The surface covered by the binder ran across helices, strands and loops of a Clostridium protein, the Phage-Barnase-EndoU-ColicinE5/D-RelE like nuclease 3 domain-containing protein. It combined aliphatic and aromatic side chains with exposed backbone and several charges. The binder was a nanobody of 113 residues. Nothing here rests on a binding measurement: structures and outcomes alike were predicted.

Target sequence: MKKMYRIYKKVGNLNISLIEELIEYDFPSSVYISSRVINHIIKKHGKQFTKTVKNNIIKIMEEIIRCPDYIGIDPLRINSGALELVKKIDSNILLALEYDEEGQYIYVATMYPITESRMISRLNSGRLISCNDEETQDIF

Starting nanobody: QVQLQESGGGLVQPGGSLRLSCAASGTNLSLWSAGWYRQAPGKERELVASIGVRDTTKYAESVEGRFTISRDNVKNTLYLQMNSLKPEDTAMYYCRDKGSRSWGQGTQVTVSS

Residues were numbered sequentially along each chain, not by an antibody scheme. The nanobody's CDR1 loop lay against the target's Leu22, Ile23 and neighboring nonpolar residues, CDR2 ran alongside Ile23 to Tyr25, and CDR3 reached Glu24 and Thr136. Every mutation was in the nanobody, and each variant was compared with the working design, the best obtained up to then.

## Phe51 and Ser54

Mutating isoleucine 51 to phenylalanine and arginine 54 to serine in CDR2 was computed to be highly unfavorable. No reliable complex emerged. Ile51 had only grazed the target's Glu24, but Arg54 had formed a salt bridge with Glu101 and hydrogen bonds to Tyr25 and the Asn79 backbone. Short, neutral serine probably could not replace these, although Phe51 may have shared the blame.

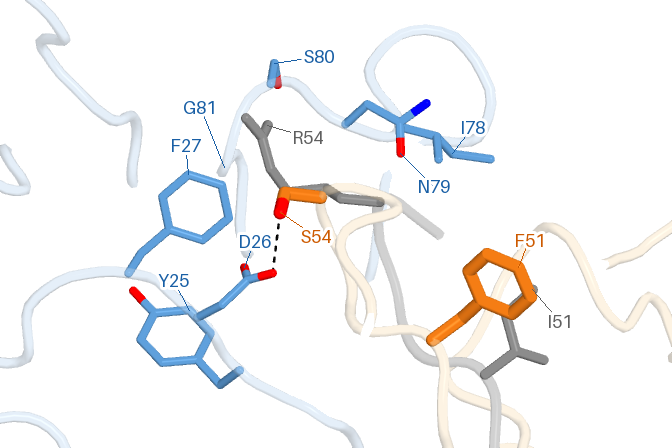
Arginine 54 to serine and isoleucine 51 to phenylalanine near the target's Tyr25 and Asn79, with old side chains gray, new ones orange and target residues blue. These views use one predicted model apiece and draw its polar contacts as dashes; only those that persist from model to model count as bonds in the text.

## Met53

With valine 53 to methionine in CDR2, predicted affinity increased. Both residues packed against the target's Ile23 and shared a backbone hydrogen bond with it. Methionine gave up Ile73 but reached Tyr25, Phe27 and Gly81, suggesting that a longer, flexible nonpolar chain better suited this partly aromatic patch. Met53 entered the working design.

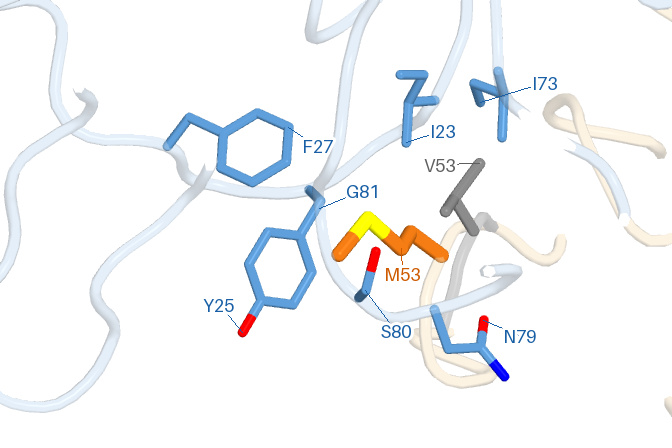
Valine 53 to methionine among the target's Ile23, Tyr25, Phe27 and Gly81.

## Ile30 and Trp54

The variant combining serine 30 to isoleucine in CDR1 with arginine 54 to tryptophan underperformed badly in silico. Its placement was uncertain. Ser30 had scarcely met the target's Ile78, so the likelier cause lay at position 54, where a bulky, uncharged ring could not pair with Glu101.

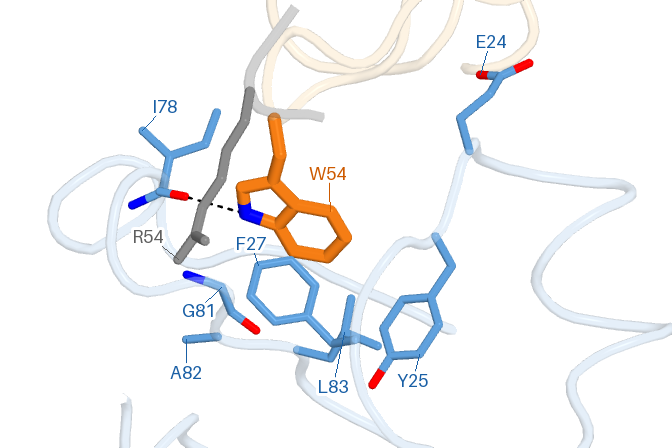
Arginine 54 to tryptophan near the target's Tyr25, Phe27 and Ile78.

## Tyr31 and Asn56

The modelled interface improved with leucine 31 to tyrosine in CDR1 and threonine 56 to asparagine in CDR2. Tyrosine kept leucine's contacts with the target's Pro75 and Ile78 and added Ile73, Gly126 and Arg127, its broad ring apparently spanning both loops. Asparagine's amide hydrogen-bonded to the backbone of the target's Glu24, which threonine had only brushed. Either could have supplied the gain, and both were retained.

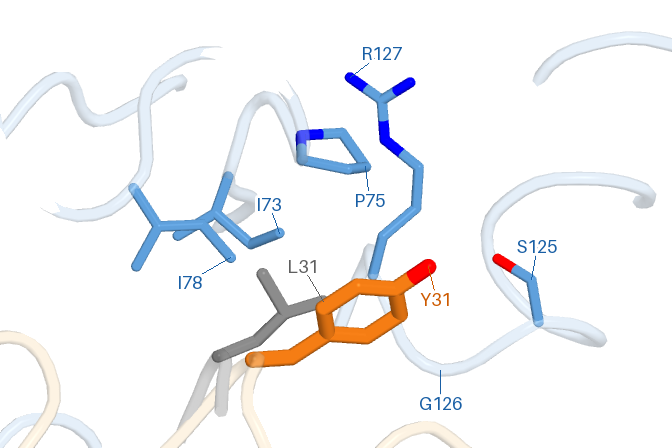
Leucine 31 to tyrosine beside the target's Ile73, Pro75, Ile78 and Arg127.

## Phe32

Predicted affinity decreased sharply upon mutation of tryptophan 32 to phenylalanine in CDR1. Tryptophan had nestled among the target's Leu22, Ile23, Ile71, Gly72, Ile73 and Ile129 while hydrogen-bonding to the Gly126 backbone. Phenylalanine kept most of that packing and touched Arg127, but lost Ile71 and the hydrogen bond. The site seemed to need the indole's size, its NH donor, or both.

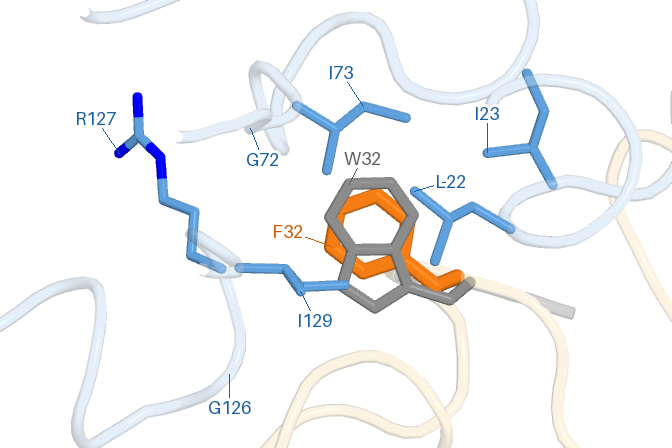
Tryptophan 32 to phenylalanine among the target's Leu22, Ile23, Gly126 and Ile129.

## Tyr32 and Asn52

Tryptophan 32 to tyrosine, together with glycine 52 to asparagine in CDR2, was predicted to be very harmful. No dependable pose was found. Tyrosine's hydroxyl might not have matched the geometry of the indole NH, while a side chain at position 52 might have crowded the target's Ile23 and Glu24, which glycine had lightly touched.

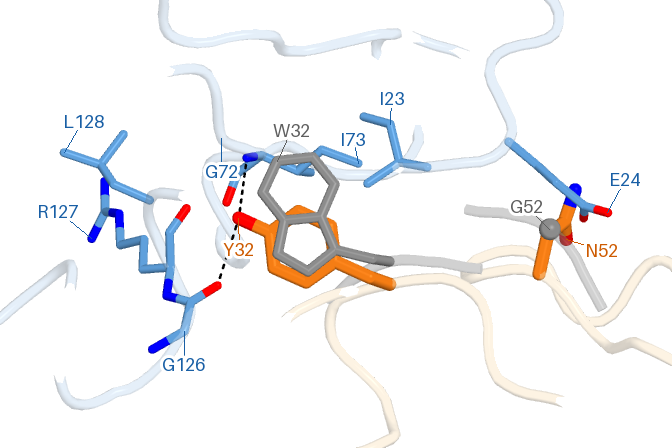
Tryptophan 32 to tyrosine and glycine 52 to asparagine near the target's Ile23, Glu24 and Gly126.

## Ser26 and Met31

After the CDR1 mutations glycine 26 to serine and tyrosine 31 to methionine, the modelled interface deteriorated markedly. Ser26 made no lasting contact where glycine had skimmed the target's Asn124 and Ser125. Met31 held Pro75 and Arg127 but lost Ile73, Ile78 and Gly126, and the nanobody's Ser33 and Arg54 also shed contacts. Losing the ring was a plausible cause, though not an isolated one.

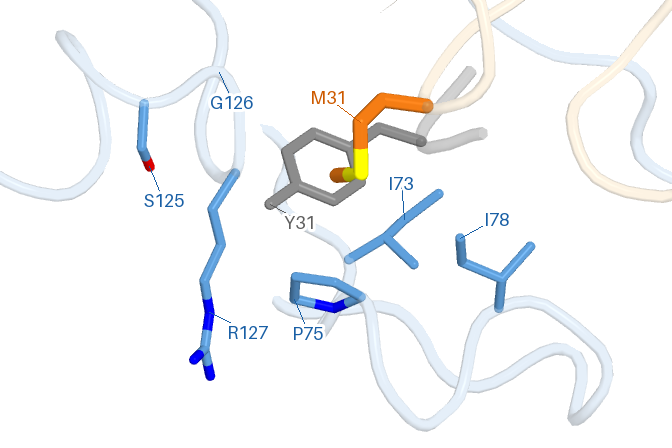
Tyrosine 31 to methionine near the target's Ile73, Pro75, Ile78 and Arg127.

## Ile31

On its own, tyrosine 31 to isoleucine was computed to be unfavorable. Isoleucine still packed against the target's Ile73, Ile78 and Arg127, but missed Pro75 and Gly126. A compact, branched chain apparently could not cover the same breadth as a flat ring.

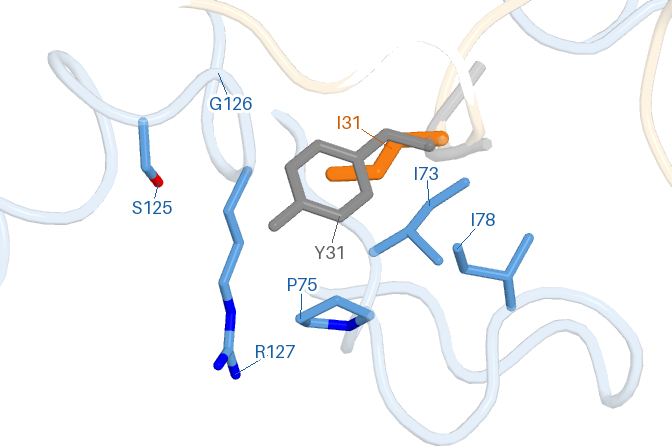
Tyrosine 31 to isoleucine beside the target's Ile73, Pro75, Gly126 and Arg127.

## Ser52 and Asp56

Glycine 52 to serine with asparagine 56 to aspartate brought a large decrease in predicted affinity. The binding mode could not be established. Aspartate lacked the amide donor that had presumably served the backbone of the target's Glu24, and put negative charge near that acidic residue. Serine may also have needed room that glycine did not.

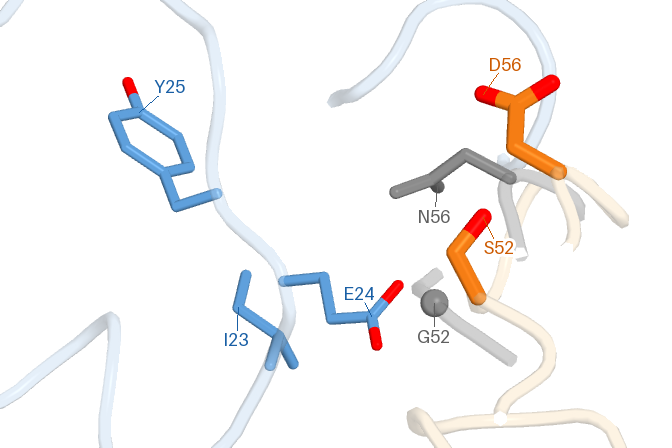
Asparagine 56 to aspartate and glycine 52 to serine alongside the target's Ile23, Glu24 and Tyr25.

## Tyr27 and Arg99

Threonine 27 to tyrosine in CDR1, paired with glycine 99 to arginine in CDR3, was computed to be strongly unfavorable. It yielded no convincing complex. Thr27 had lain at the edge of the target's Ser125 and Gly126, and Gly99 at the edge of Leu22 and Ile129. Either larger side chain could have obstructed the approach.

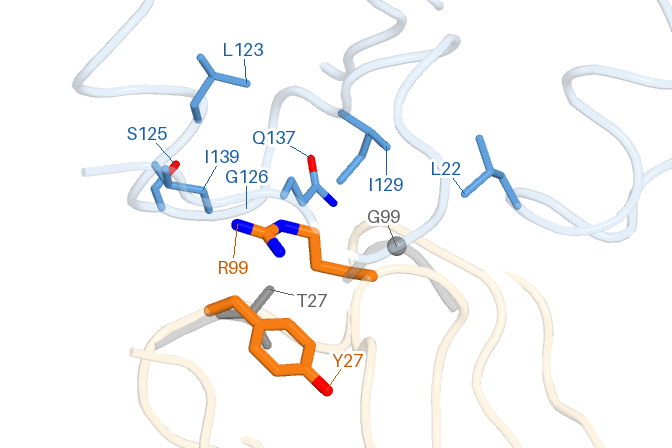
Glycine 99 to arginine and threonine 27 to tyrosine, laid onto the earlier design's pose near the target's Leu22, Ser125 and Ile129.

## Glu99

A variant carrying only glycine 99 to glutamate underperformed severely in silico. It had no well-defined pose. This isolated position 99 as sensitive despite its faint contacts. A charged side chain may have fitted poorly beside the target's nonpolar Leu22 and Ile129, or the loop may have relied on glycine's backbone freedom.

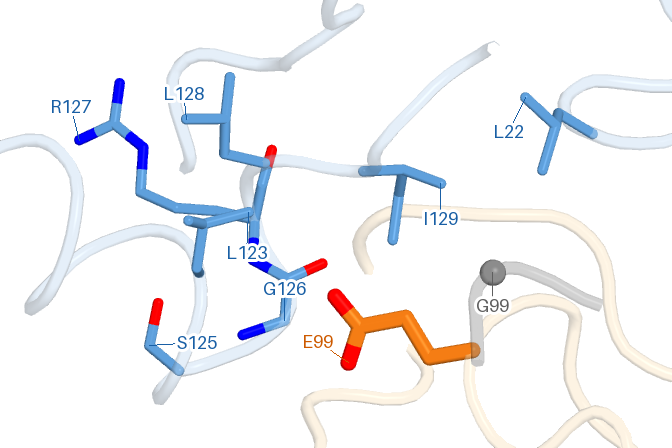
Glycine 99 to glutamate, laid onto the earlier design's pose near the target's Leu22 and Ile129.

## Lys54 and His98

Arginine 54 to lysine, combined with lysine 98 to histidine in CDR3, was predicted to be helpful. Lys54 preserved the salt bridge to the target's Glu101 and the packing on Tyr25 and Asn79, while losing Phe27 and the hydrogen bond to Tyr25. His98 gave up a salt bridge with the target's Glu24 and hydrogen-bonded to the Glu21 backbone. The nanobody's Ser33 moved its side-chain bonding from the target's Glu21 and Leu22 backbone to Glu24, perhaps compensating. These exchanges did not clearly explain the gain or assign it to either mutation. Both joined the working design.

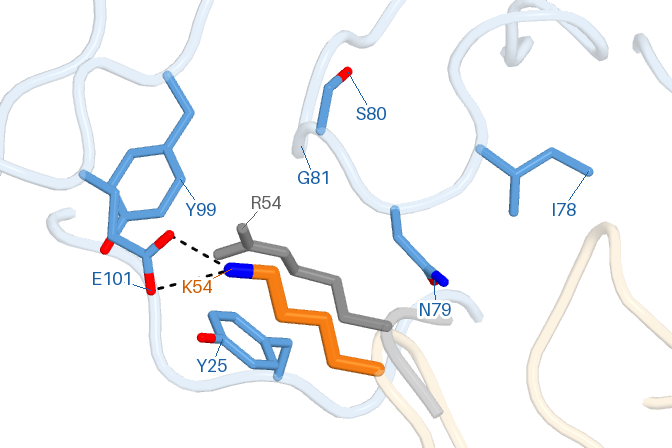
Arginine 54 to lysine near the target's Tyr25, Asn79 and Glu101.

## His30

Predicted affinity decreased with serine 30 to histidine. Histidine packed on the target's Ile78, which serine had hardly reached. However, the nanobody's Met53 lost the target's Tyr25, and Ser33 traded its Glu24 hydrogen bond for its earlier backbone partners. The added edge contact may have shifted the central ones.

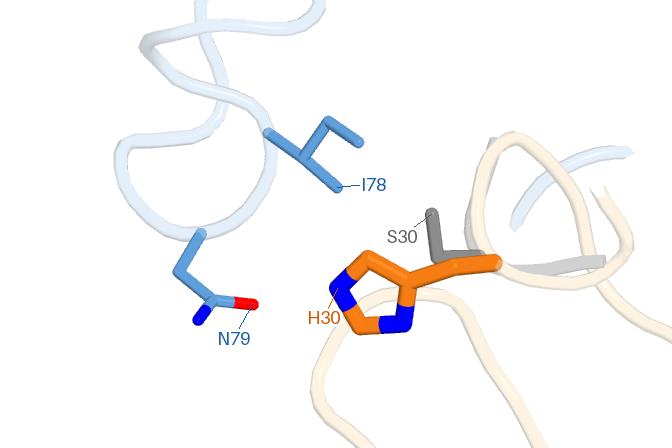
Serine 30 to histidine beside the target's Ile78 and Asn79.

## Met96

The modelled interface deteriorated greatly with arginine 96 to methionine in CDR3. Arginine had only skirted the target's Thr136, and methionine found no stable partner, while the nanobody's Ser33 lost its hydrogen bond to the target's Glu24. These changes hardly accounted for so large an effect; Arg96 may have supported the loop or complemented nearby acidic residues.

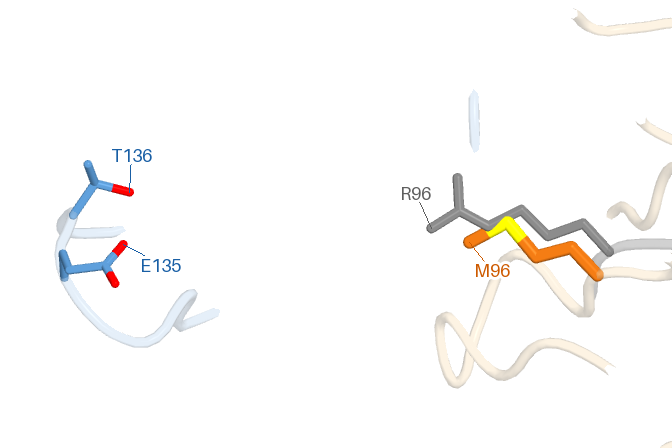
Arginine 96 to methionine near the target's Glu135 and Thr136.

## Leu96 and His99

Arginine 96 to leucine plus glycine 99 to histidine was predicted to be highly harmful. No trustworthy pose resulted. The pair removed the positive charge near the target's Thr136 and added bulk beside Leu22 and Ile129. Each position had already proved sensitive alone, so either mutation could have sufficed.

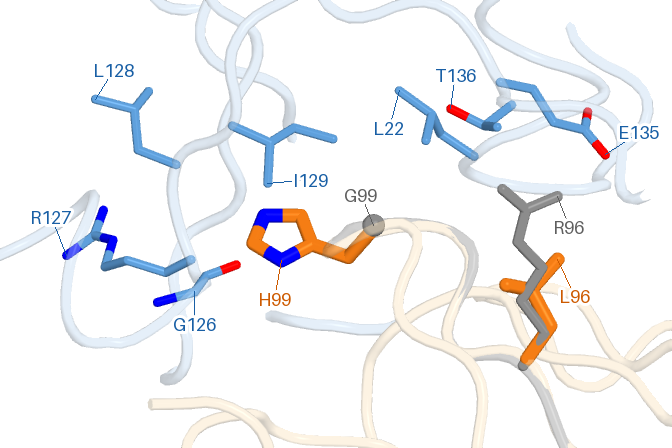
Glycine 99 to histidine and arginine 96 to leucine, laid onto the earlier design's pose near the target's Leu22, Ile129 and Thr136.

## Asp31

Tyrosine 31 to aspartate caused a steep decrease in predicted affinity. The nanobody could not be placed with confidence. Although the target's Arg127 was close, a small carboxylate probably made a poor substitute for a ring against Ile73, Pro75 and Ile78.

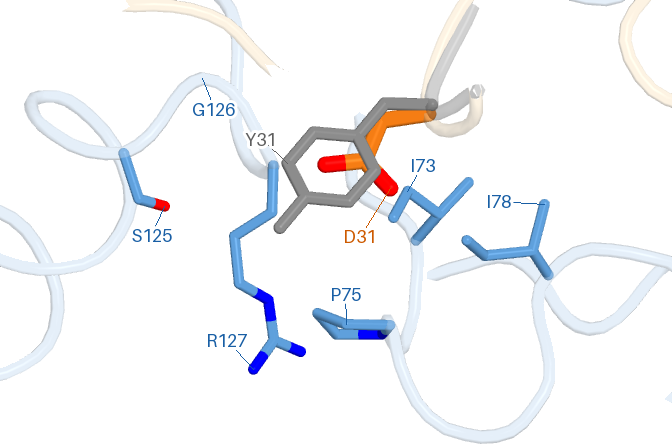
Tyrosine 31 to aspartate, laid onto the earlier design's pose near the target's Pro75, Ile78 and Arg127.

## Val52 and Leu54

With glycine 52 to valine and lysine 54 to leucine, the variant underperformed heavily in silico. Its pose remained unresolved. Leucine could not form lysine's salt bridge to the target's Glu101, and branched valine may have crowded Ile23 and Glu24.

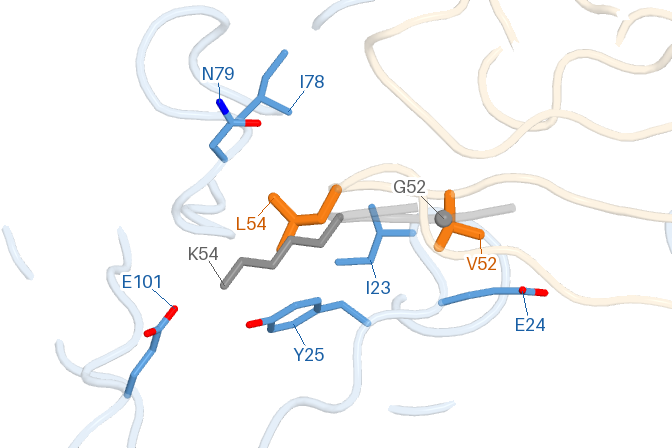
Lysine 54 to leucine and glycine 52 to valine near the target's Ile23, Glu24 and Glu101.

## What the predictions favored

The best design carried Tyr31, Met53, Lys54, Asn56 and His98. It far outperformed the starting nanobody in silico, with a confidently modelled interface.

Final nanobody: QVQLQESGGGLVQPGGSLRLSCAASGTNLSYWSAGWYRQAPGKERELVASIGMKDNTKYAESVEGRFTISRDNVKNTLYLQMNSLKPEDTAMYYCRDHGSRSWGQGTQVTVSS

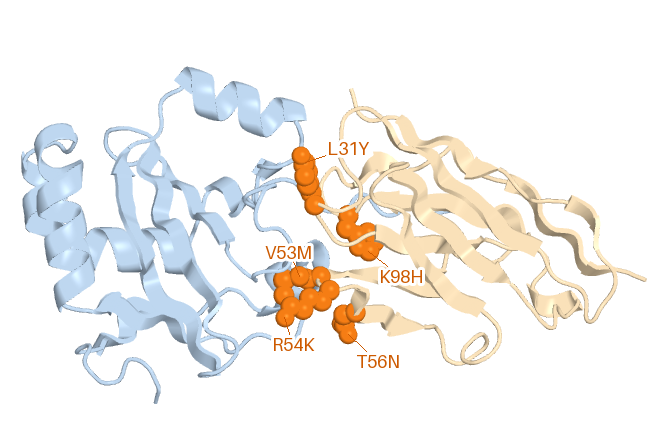
The whole final complex, with the target pale blue, the nanobody pale orange and side chains differing from the start as orange spheres.

The predictions favored a nonpolar center built from the nanobody's positions 31, 32 and 53: a broad aromatic ring across the target's Pro75 and Arg127, tryptophan bonded to the Gly126 backbone, and a long, flexible chain reaching Tyr25 and Phe27. Position 54 appeared to need a long cation for the target's Glu101. Around this center, the nanobody's Ser33, Ser50, Asn56 and His98 supplied hydrogen bonds to the target's Glu21 to Glu24 stretch, and its Arg101 paired with Glu21.

The predictions argued against smaller side chains at the nanobody's positions 31 and 32, histidine at 30, and replacing Arg96 or Gly99, however slight their contacts. Variants that replaced Gly52, removed the charge at 54 or placed an acid at 56 also fared poorly, although each carried a second mutation.